Side-chain replacements in a minibinder for alkylmercury lyase

The target was alkylmercury lyase from Actinomycetes.

Target sequence: MKLRILTVPDCPNLAPLKENLAAALLGRTDVTVTAEVVSTVDQATRTGMRGSPTLLVDGVDPFANPGQPPSVSCRLYRDEHGNPSGAPTSSQLRAALAPTGDTTSPATDLQRWRARTSPTDPVDRAVHQAILHAFAGTGQPPSPERLQRIAAANNTTADPILRRLHDLDAVRLDPAGAIRVAYPFSATPTRHQVRLATGRTVSAMCAIDALGVPAMLGMDATITSRDPVTDEPVTITIHNGQYSWEPETAVVFAGAAAGAGPSVDFCCHHLNAFTGPASAHRWMSRHPGVPGELLDTATAERLGRHLFGALLQQH

Starting binder sequence: SNEEFERLEAEYQRLEAALDEDPSGAEELLEAVERMREVNPPQFFIYAFILESYLGPAVFEALRRRR

Modelled complex:
Amino acid sequence: MKLRILTVPDCPNLAPLKENLAAALLGRTDVTVTAEVVSTVDQATRTGMRGSPTLLVDGVDPFANPGQPPSVSCRLYRDEHGNPSGAPTSSQLRAALAPTGDTTSPATDLQRWRARTSPTDPVDRAVHQAILHAFAGTGQPPSPERLQRIAAANNTTADPILRRLHDLDAVRLDPAGAIRVAYPFSATPTRHQVRLATGRTVSAMCAIDALGVPAMLGMDATITSRDPVTDEPVTITIHNGQYSWEPETAVVFAGAAAGAGPSVDFCCHHLNAFTGPASAHRWMSRHPGVPGELLDTATAERLGRHLFGALLQQH
Amino acid sequence: SNEEFERLEAEYQRLEAALDEDPSGAEELLEAVERMREVNPPQFFIYAFILESYLGPAVFEALRRRR
Repeated sequence: MKLRILTVPDCPNLAPLKENLAAALLGRTDVTVTAEVVSTVDQATRTGMRGSPTLLVDGVDPFANPGQPPSVSCRLYRDEHGNPSGAPTSSQLRAALAPTGDTTSPATDLQRWRARTSPTDPVDRAVHQAILHAFAGTGQPPSPERLQRIAAANNTTADPILRRLHDLDAVRLDPAGAIRVAYPFSATPTRHQVRLATGRTVSAMCAIDALGVPAMLGMDATITSRDPVTDEPVTITIHNGQYSWEPETAVVFAGAAAGAGPSVDFCCHHLNAFTGPASAHRWMSRHPGVPGELLDTATAERLGRHLFGALLQQH
Repeated sequence: SNEEFERLEAEYQRLEAALDEDPSGAEELLEAVERMREVNPPQFFIYAFILESYLGPAVFEALRRRR
């Protein structure tokens, strides 16, 4: 997504716009922002500036009124309550920057989910990473007692942090408050088993989650998944960052609704590996209400690495 | 060996559970984790992060500097 900010020289509303954009773009890594000074009506016509500041999202002004002409005048925005302002609010920008026209790209949906689910508070992030390390080391989440000690080491208590991580969809809690999921990991067995170079086996929530585990941990692994149509194994070996698939004809189905809410409820059942396109198409014909696309192995690998590869890095 | 790592893991868990009653056990926890380095190097890195999360970064680094 490319953002262009168009202003007249010395526009007093550039700083407020940048501040509101920074708030609206928090957690986004898919956006580039450029700024350009526009001084003449001819430049405004060529660039599409409709007063200063103008924001273009992939070349389109999301705040333009029908028939609004290009100009170099000061631009008036109105908030959700009708109050005038020199720039859109962060809520208005977040709404205008929400992906709307490209919902057919499952990779984009998952990238948006990753951005949404990444905790920004340093303590929340530390607890989230501690949970992921416990899964990697033991195959299970930390005990309630260990969680309380981890939180105490950060001068806080665990329950509010776990609730925030759950609300972000970074983890899933059961009704008793126990951790059942911390993406990419499941506390219970799944179709997707990952044997780590440590000798530990962990369960991944979906095929893409499983592909992300070796990159997240920086280690070799063997992934064993199963084709949901044929019940035949799909085996993926990761050695020195290189993926080998058996069978080599394998493909991954990624649903278009991926990342549209609690992933455990809406998409993890549909992100599976298949032994080949024939099996995948058979599955898709049996599930016409599930839009999505088939990914080749290289694309699935890159997506898994992108979603999880940096998750345990310090900020 | 896998049996040697399992003994170290069991020792770690026992020492961790006892830490509230005997805070001096933090050095023994670090020792158990450091021995994992020779037995299962990938698990050593994971358990080092687990211990750091449990003790807090300041305490963990202080213990490491004394070694």

All structures and binding outcomes described here were predicted by computation, not measured.

The first variant combined Glu9Gln, in the binder's first helix, with Tyr54Leu, in its third, and was predicted to bind more loosely than the template, meaning the best design so far (here the starting one). The replacements removed a negative charge and an aromatic ring. Neither design could be placed reliably on the target, so contacts could not explain the loss.

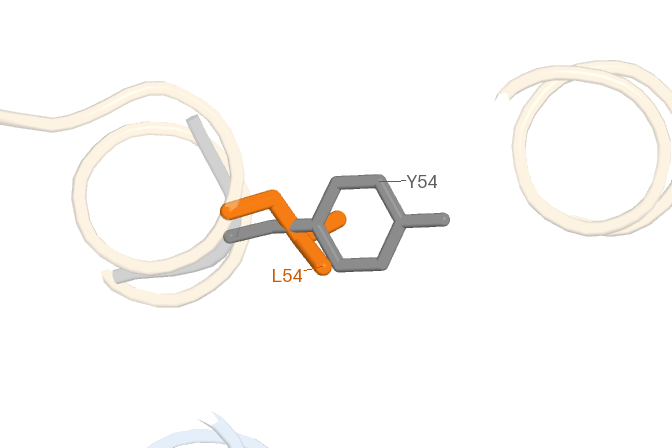
Tyr54Leu with the old binder laid onto the new pose, the old side chain gray and the new one orange; target residues, blue in close-ups, were too distant to draw. The close-ups each come from a single predicted structure, whose polar contacts are dashed; the text goes by what most predictions agree on, which may be fewer bonds.

The binder bearing Glu16Gln, in the first helix, underperformed the template in predicted binding. Glutamine kept the shape of glutamate without its charge, which hinted that the charge was useful, but both binding positions were too uncertain to reveal a partner.

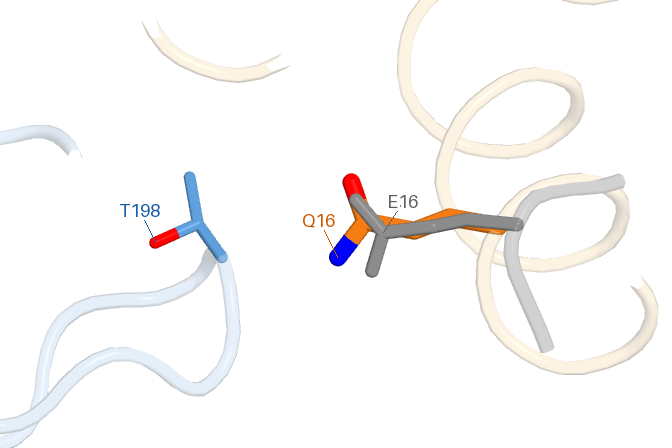
Glu16Gln with target Thr198, the old binder laid onto the new pose.

Glu16Tyr, at the same position, weakened predicted affinity. Again no dependable complex emerged. A neutral amide and an aromatic ring had now both fallen short of glutamate, consistent with a preference for an acid here.

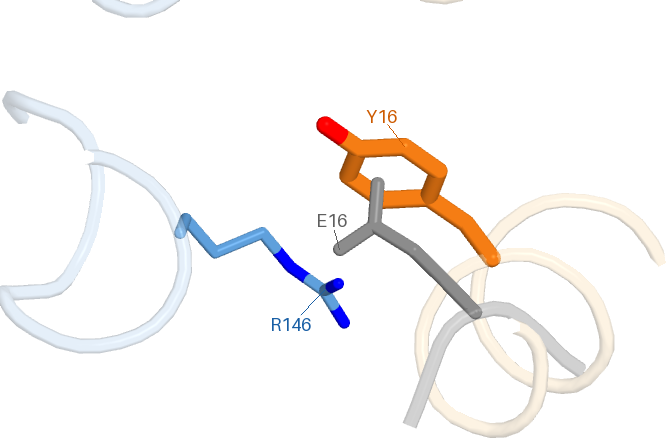
Glu16Tyr with target Arg146.

Next came Ile50Val with Leu55Glu, both in the third helix, and the result was modelled as a looser binder than the template. One replacement shortened a hydrophobic side chain and the other exchanged one for a charge. Without trustworthy contacts or separate tests, the loss could not be assigned to either.

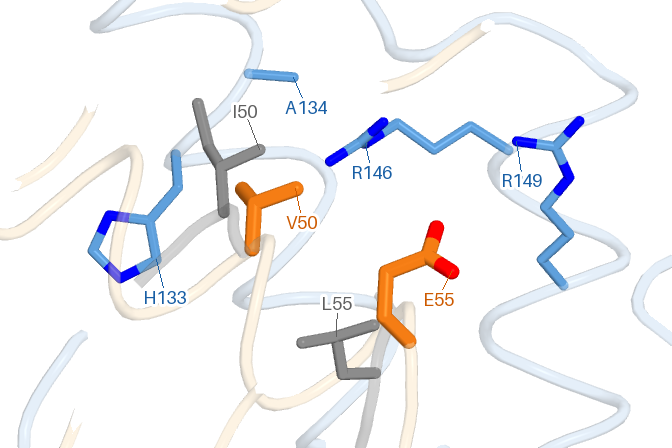
Ile50Val and Leu55Glu with target His133, Ala134, Arg146 and Arg149.

The variant carrying Asn40His, in the loop before the third helix, fared worse than the template in the prediction. A small amide became a bulkier ring with different hydrogen-bonding geometry, but the binder's placement remained unresolved and offered no explanation. The starting design stayed the template.

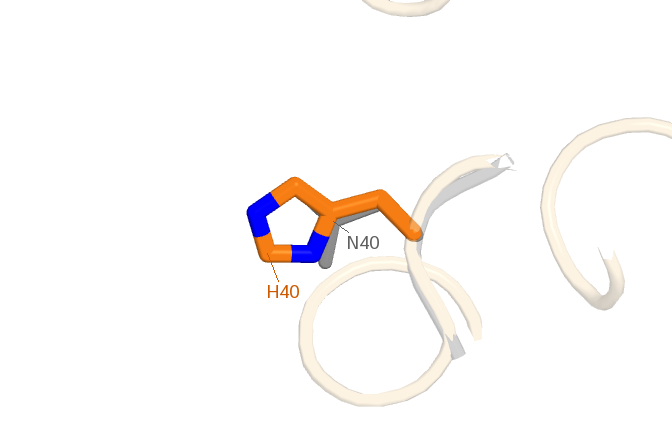
Asn40His with the old binder laid onto the new pose and no target residue near enough to draw.

Tyr54Leu on its own greatly improved predicted affinity, and this variant became the template. The binder now took a well-defined position, with Leu54 resting against target Arg149. Arginine has a hydrocarbon stem beneath its charged tip, and leucine plausibly fitted there where the larger tyrosine could not. The first variant had differed from this one only by Glu9Gln, so that replacement had evidently masked the benefit of leucine.

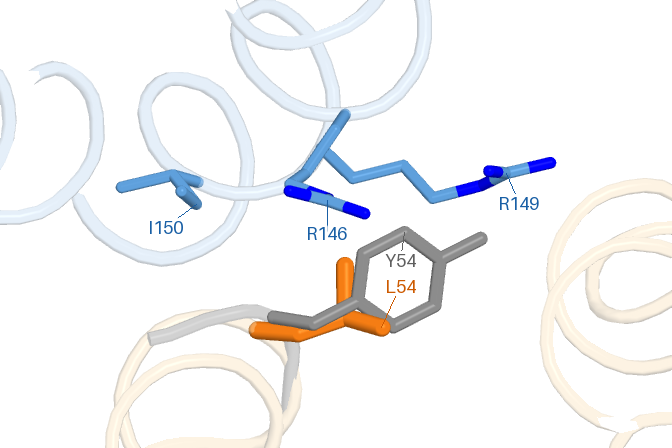
Tyr54Leu with target Arg146, Arg149 and Ile150.

With Pro42Gln, at the start of the third helix, the resulting binder was predicted to hold the target far more loosely than the new template. Pro42 had sat against target Thr198, whereas the variant had no reliable placement. Proline's rigid ring may have both supplied a compact contact and shaped the start of the helix, roles that a flexible, polar glutamine would fill poorly.

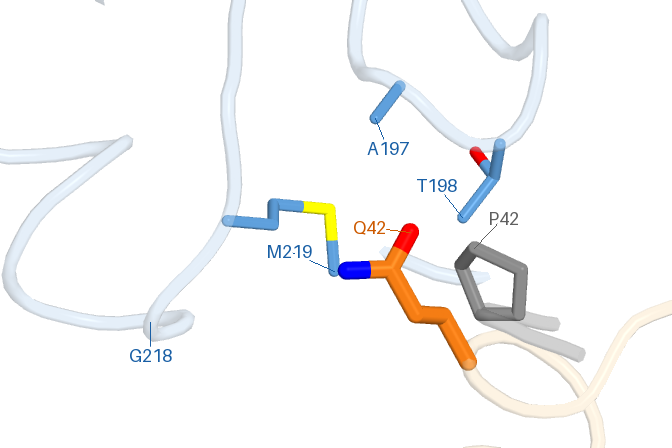
Pro42Gln with target Ala197, Thr198, Gly218 and Met219.

The binder bearing Glu9Ser fell far below the template in predicted binding. Glu9 had formed a salt bridge, a close pairing of opposite charges, with target Arg200. Serine was probably too short, as well as uncharged, to stand in for it, and the complex lost its clear arrangement.

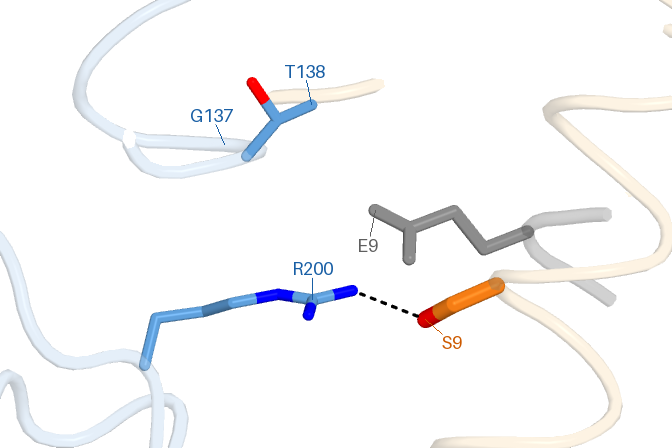
Glu9Ser with target Gly137, Thr138 and Arg200.

Asp20Glu in the first helix, together with Ile50His in the third, sharply weakened computed affinity. Asp20 had made a salt bridge with target Arg149, while Ile50 had lain against target His133 and Arg146. The variant sat differently: Glu20 found no consistent partner, and His50 met target Gly137, Thr198 and Arg200. Keeping the charge at position 20 thus did not guarantee keeping the bridge, although either the longer acid or the more polar ring could have caused the shift.

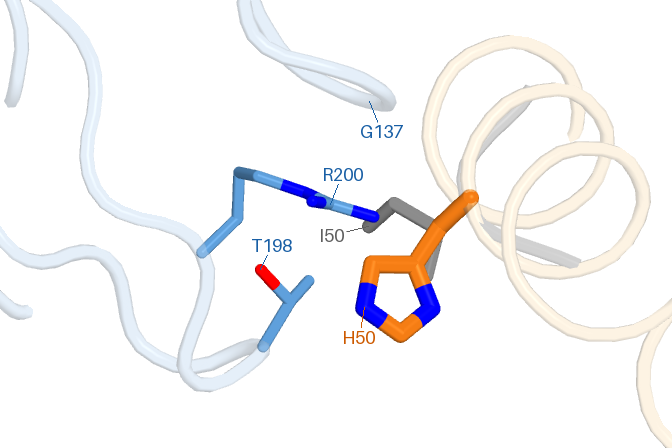
Ile50His with target Gly137, Thr198 and Arg200, the old binder laid onto the new pose.

The next variant paired Ile46Tyr with Phe49Asn, both in the third helix, and was modelled as a far looser binder than the template. Ile46 had nestled against target Ala136 and Gly137, and Phe49 against target His133; afterwards, no convincing binding position remained. Tyrosine may have been too bulky for so close an approach to the target backbone, and asparagine gave up a broad aromatic surface, but the two effects could not be separated.

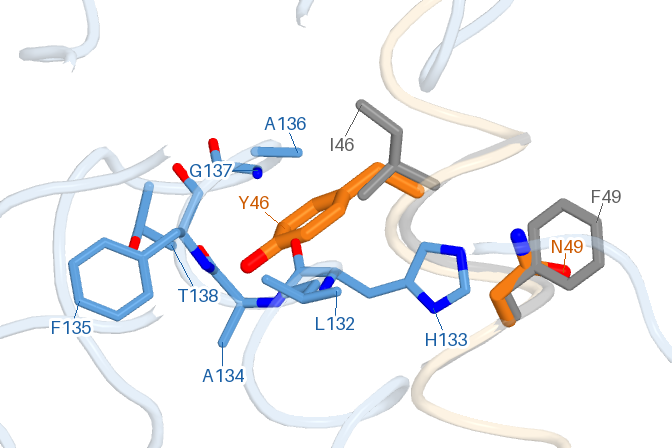
Ile46Tyr and Phe49Asn with target residues Leu132 through Thr138, the variant laid onto the earlier design's pose.

The binder carrying Glu9Met underperformed the template by a wide margin in the prediction. The salt bridge to target Arg200 was gone, along with any definite placement. Methionine offered length without charge, and since glutamine and serine had also done poorly here, negative charge was the likeliest requirement.

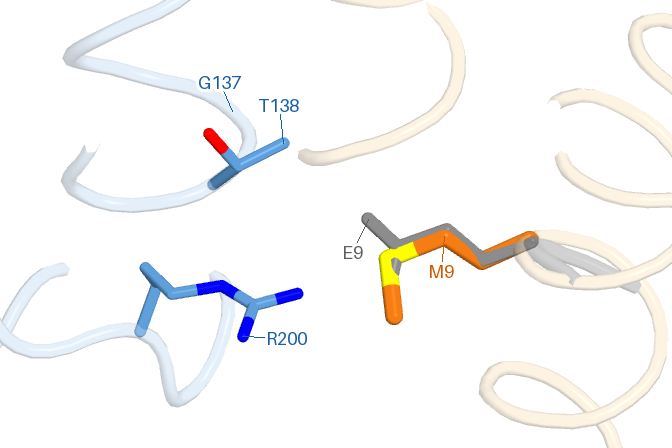
Glu9Met with target Gly137, Thr138 and Arg200, the variant laid onto the earlier design's pose.

Pro42Glu combined with Leu54Tyr greatly reduced predicted affinity. The contacts of Pro42 with target Thr198 and of Leu54 with target Arg149 gave way to an uncertain complex. Losing this proline and having tyrosine at position 54 had each been unfavorable before, so both may have contributed.

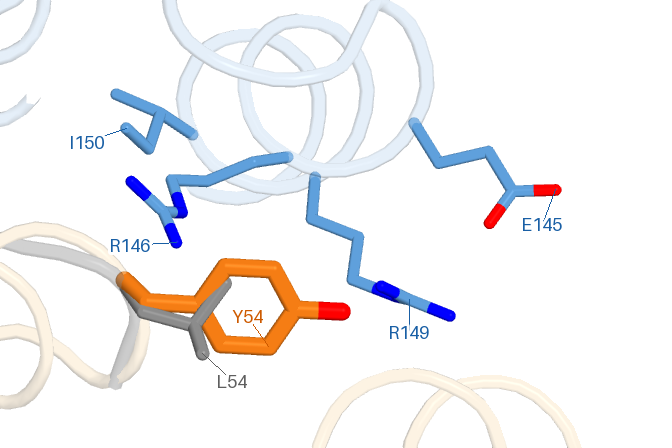
Leu54Tyr with target Glu145, Arg146, Arg149 and Ile150, the variant laid onto the earlier design's pose.

Glu16Ser and Ala17Gln, neighbors in the first helix, were evaluated together, and the variant was expected to bind far more loosely than the template. Glu16 had formed a salt bridge with target Arg146 and a backbone hydrogen bond to target Arg149, which Ala17 only grazed. The variant could not be positioned with any certainty. Loss of the acid would fit both earlier replacements of Glu16, though the added bulk of Gln17 could also have mattered.

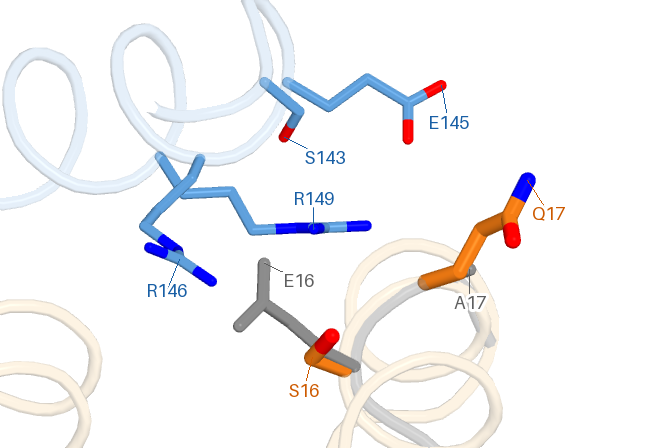
Glu16Ser and Ala17Gln with target Ser143, Glu145, Arg146 and Arg149, the variant laid onto the earlier design's pose.

The binder bearing Leu19Phe in the first helix and Ser53His in the third outperformed the template in predicted binding, and both replacements were kept. Leu19 had only brushed target Arg149, whereas Phe19 packed against it. Ser53 had touched target Ile150, whereas His53 lay against target Gln129, Ala130 and His133 and formed a hydrogen bond to that histidine. Elsewhere, binder Pro42 gained contact with target Ala197, and binder Ile46 with target Met219. The rings probably reached surface that the smaller side chains had left uncovered, but neither replacement could be credited alone.

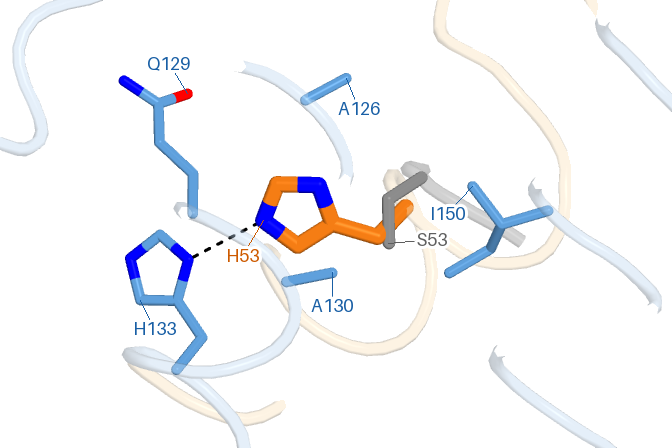
Ser53His with target Ala126, Gln129, Ala130, His133 and Ile150.

That variant, carrying Leu19Phe, Ser53His and Tyr54Leu, was the best overall. It had a confidently modelled interface and was predicted to bind far better than the starting design.

Final binder sequence: SNEEFERLEAEYQRLEAAFDEDPSGAEELLEAVERMREVNPPQFFIYAFILEHLLGPAVFEALRRRR

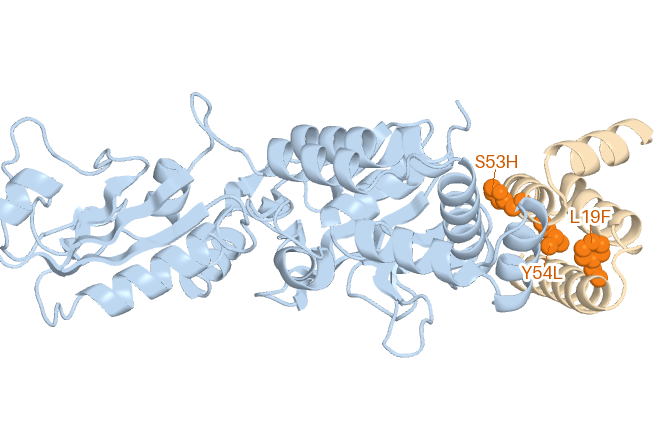
The whole final complex, with the target pale blue, the binder pale orange and the side chains that differ from the start as orange spheres.

Against this target, the predictions favored acids on the binder's first helix facing the target's arginines: Glu9 with Arg200, Glu16 with Arg146 and Asp20 with Arg149. The evidence for charge was strongest at positions 9 and 16, where every variant with a neutral replacement lost ground. Aromatic rings accompanied these bridges, with binder Phe5 against target Arg200 and binder Phe19 against target Arg149.

Along the binder's third helix, the predictions favored mostly nonpolar side chains of fitting size: rigid Pro42 against target Ala197 and Thr198, Ile46 against target Ala136 and Met219, Phe49 and Ile50 against target His133, and Leu54 against target Arg149. Binder Tyr47 covered target Gly137, though like Phe5 it was never varied. Hydrogen bonds completed the interface, from binder His53 to target His133 and from Asn40 in the binder's loop to the backbone of target Thr198.

The clearest things to avoid, by these predictions, were removing the charge of binder Glu9 or Glu16, replacing Pro42, and placing tyrosine at position 54 or histidine at position 40. Changing the hydrophobic residues at positions 46, 49 and 50 or lengthening Asp20 also looked unfavorable, with less certainty because those replacements were tested only in pairs.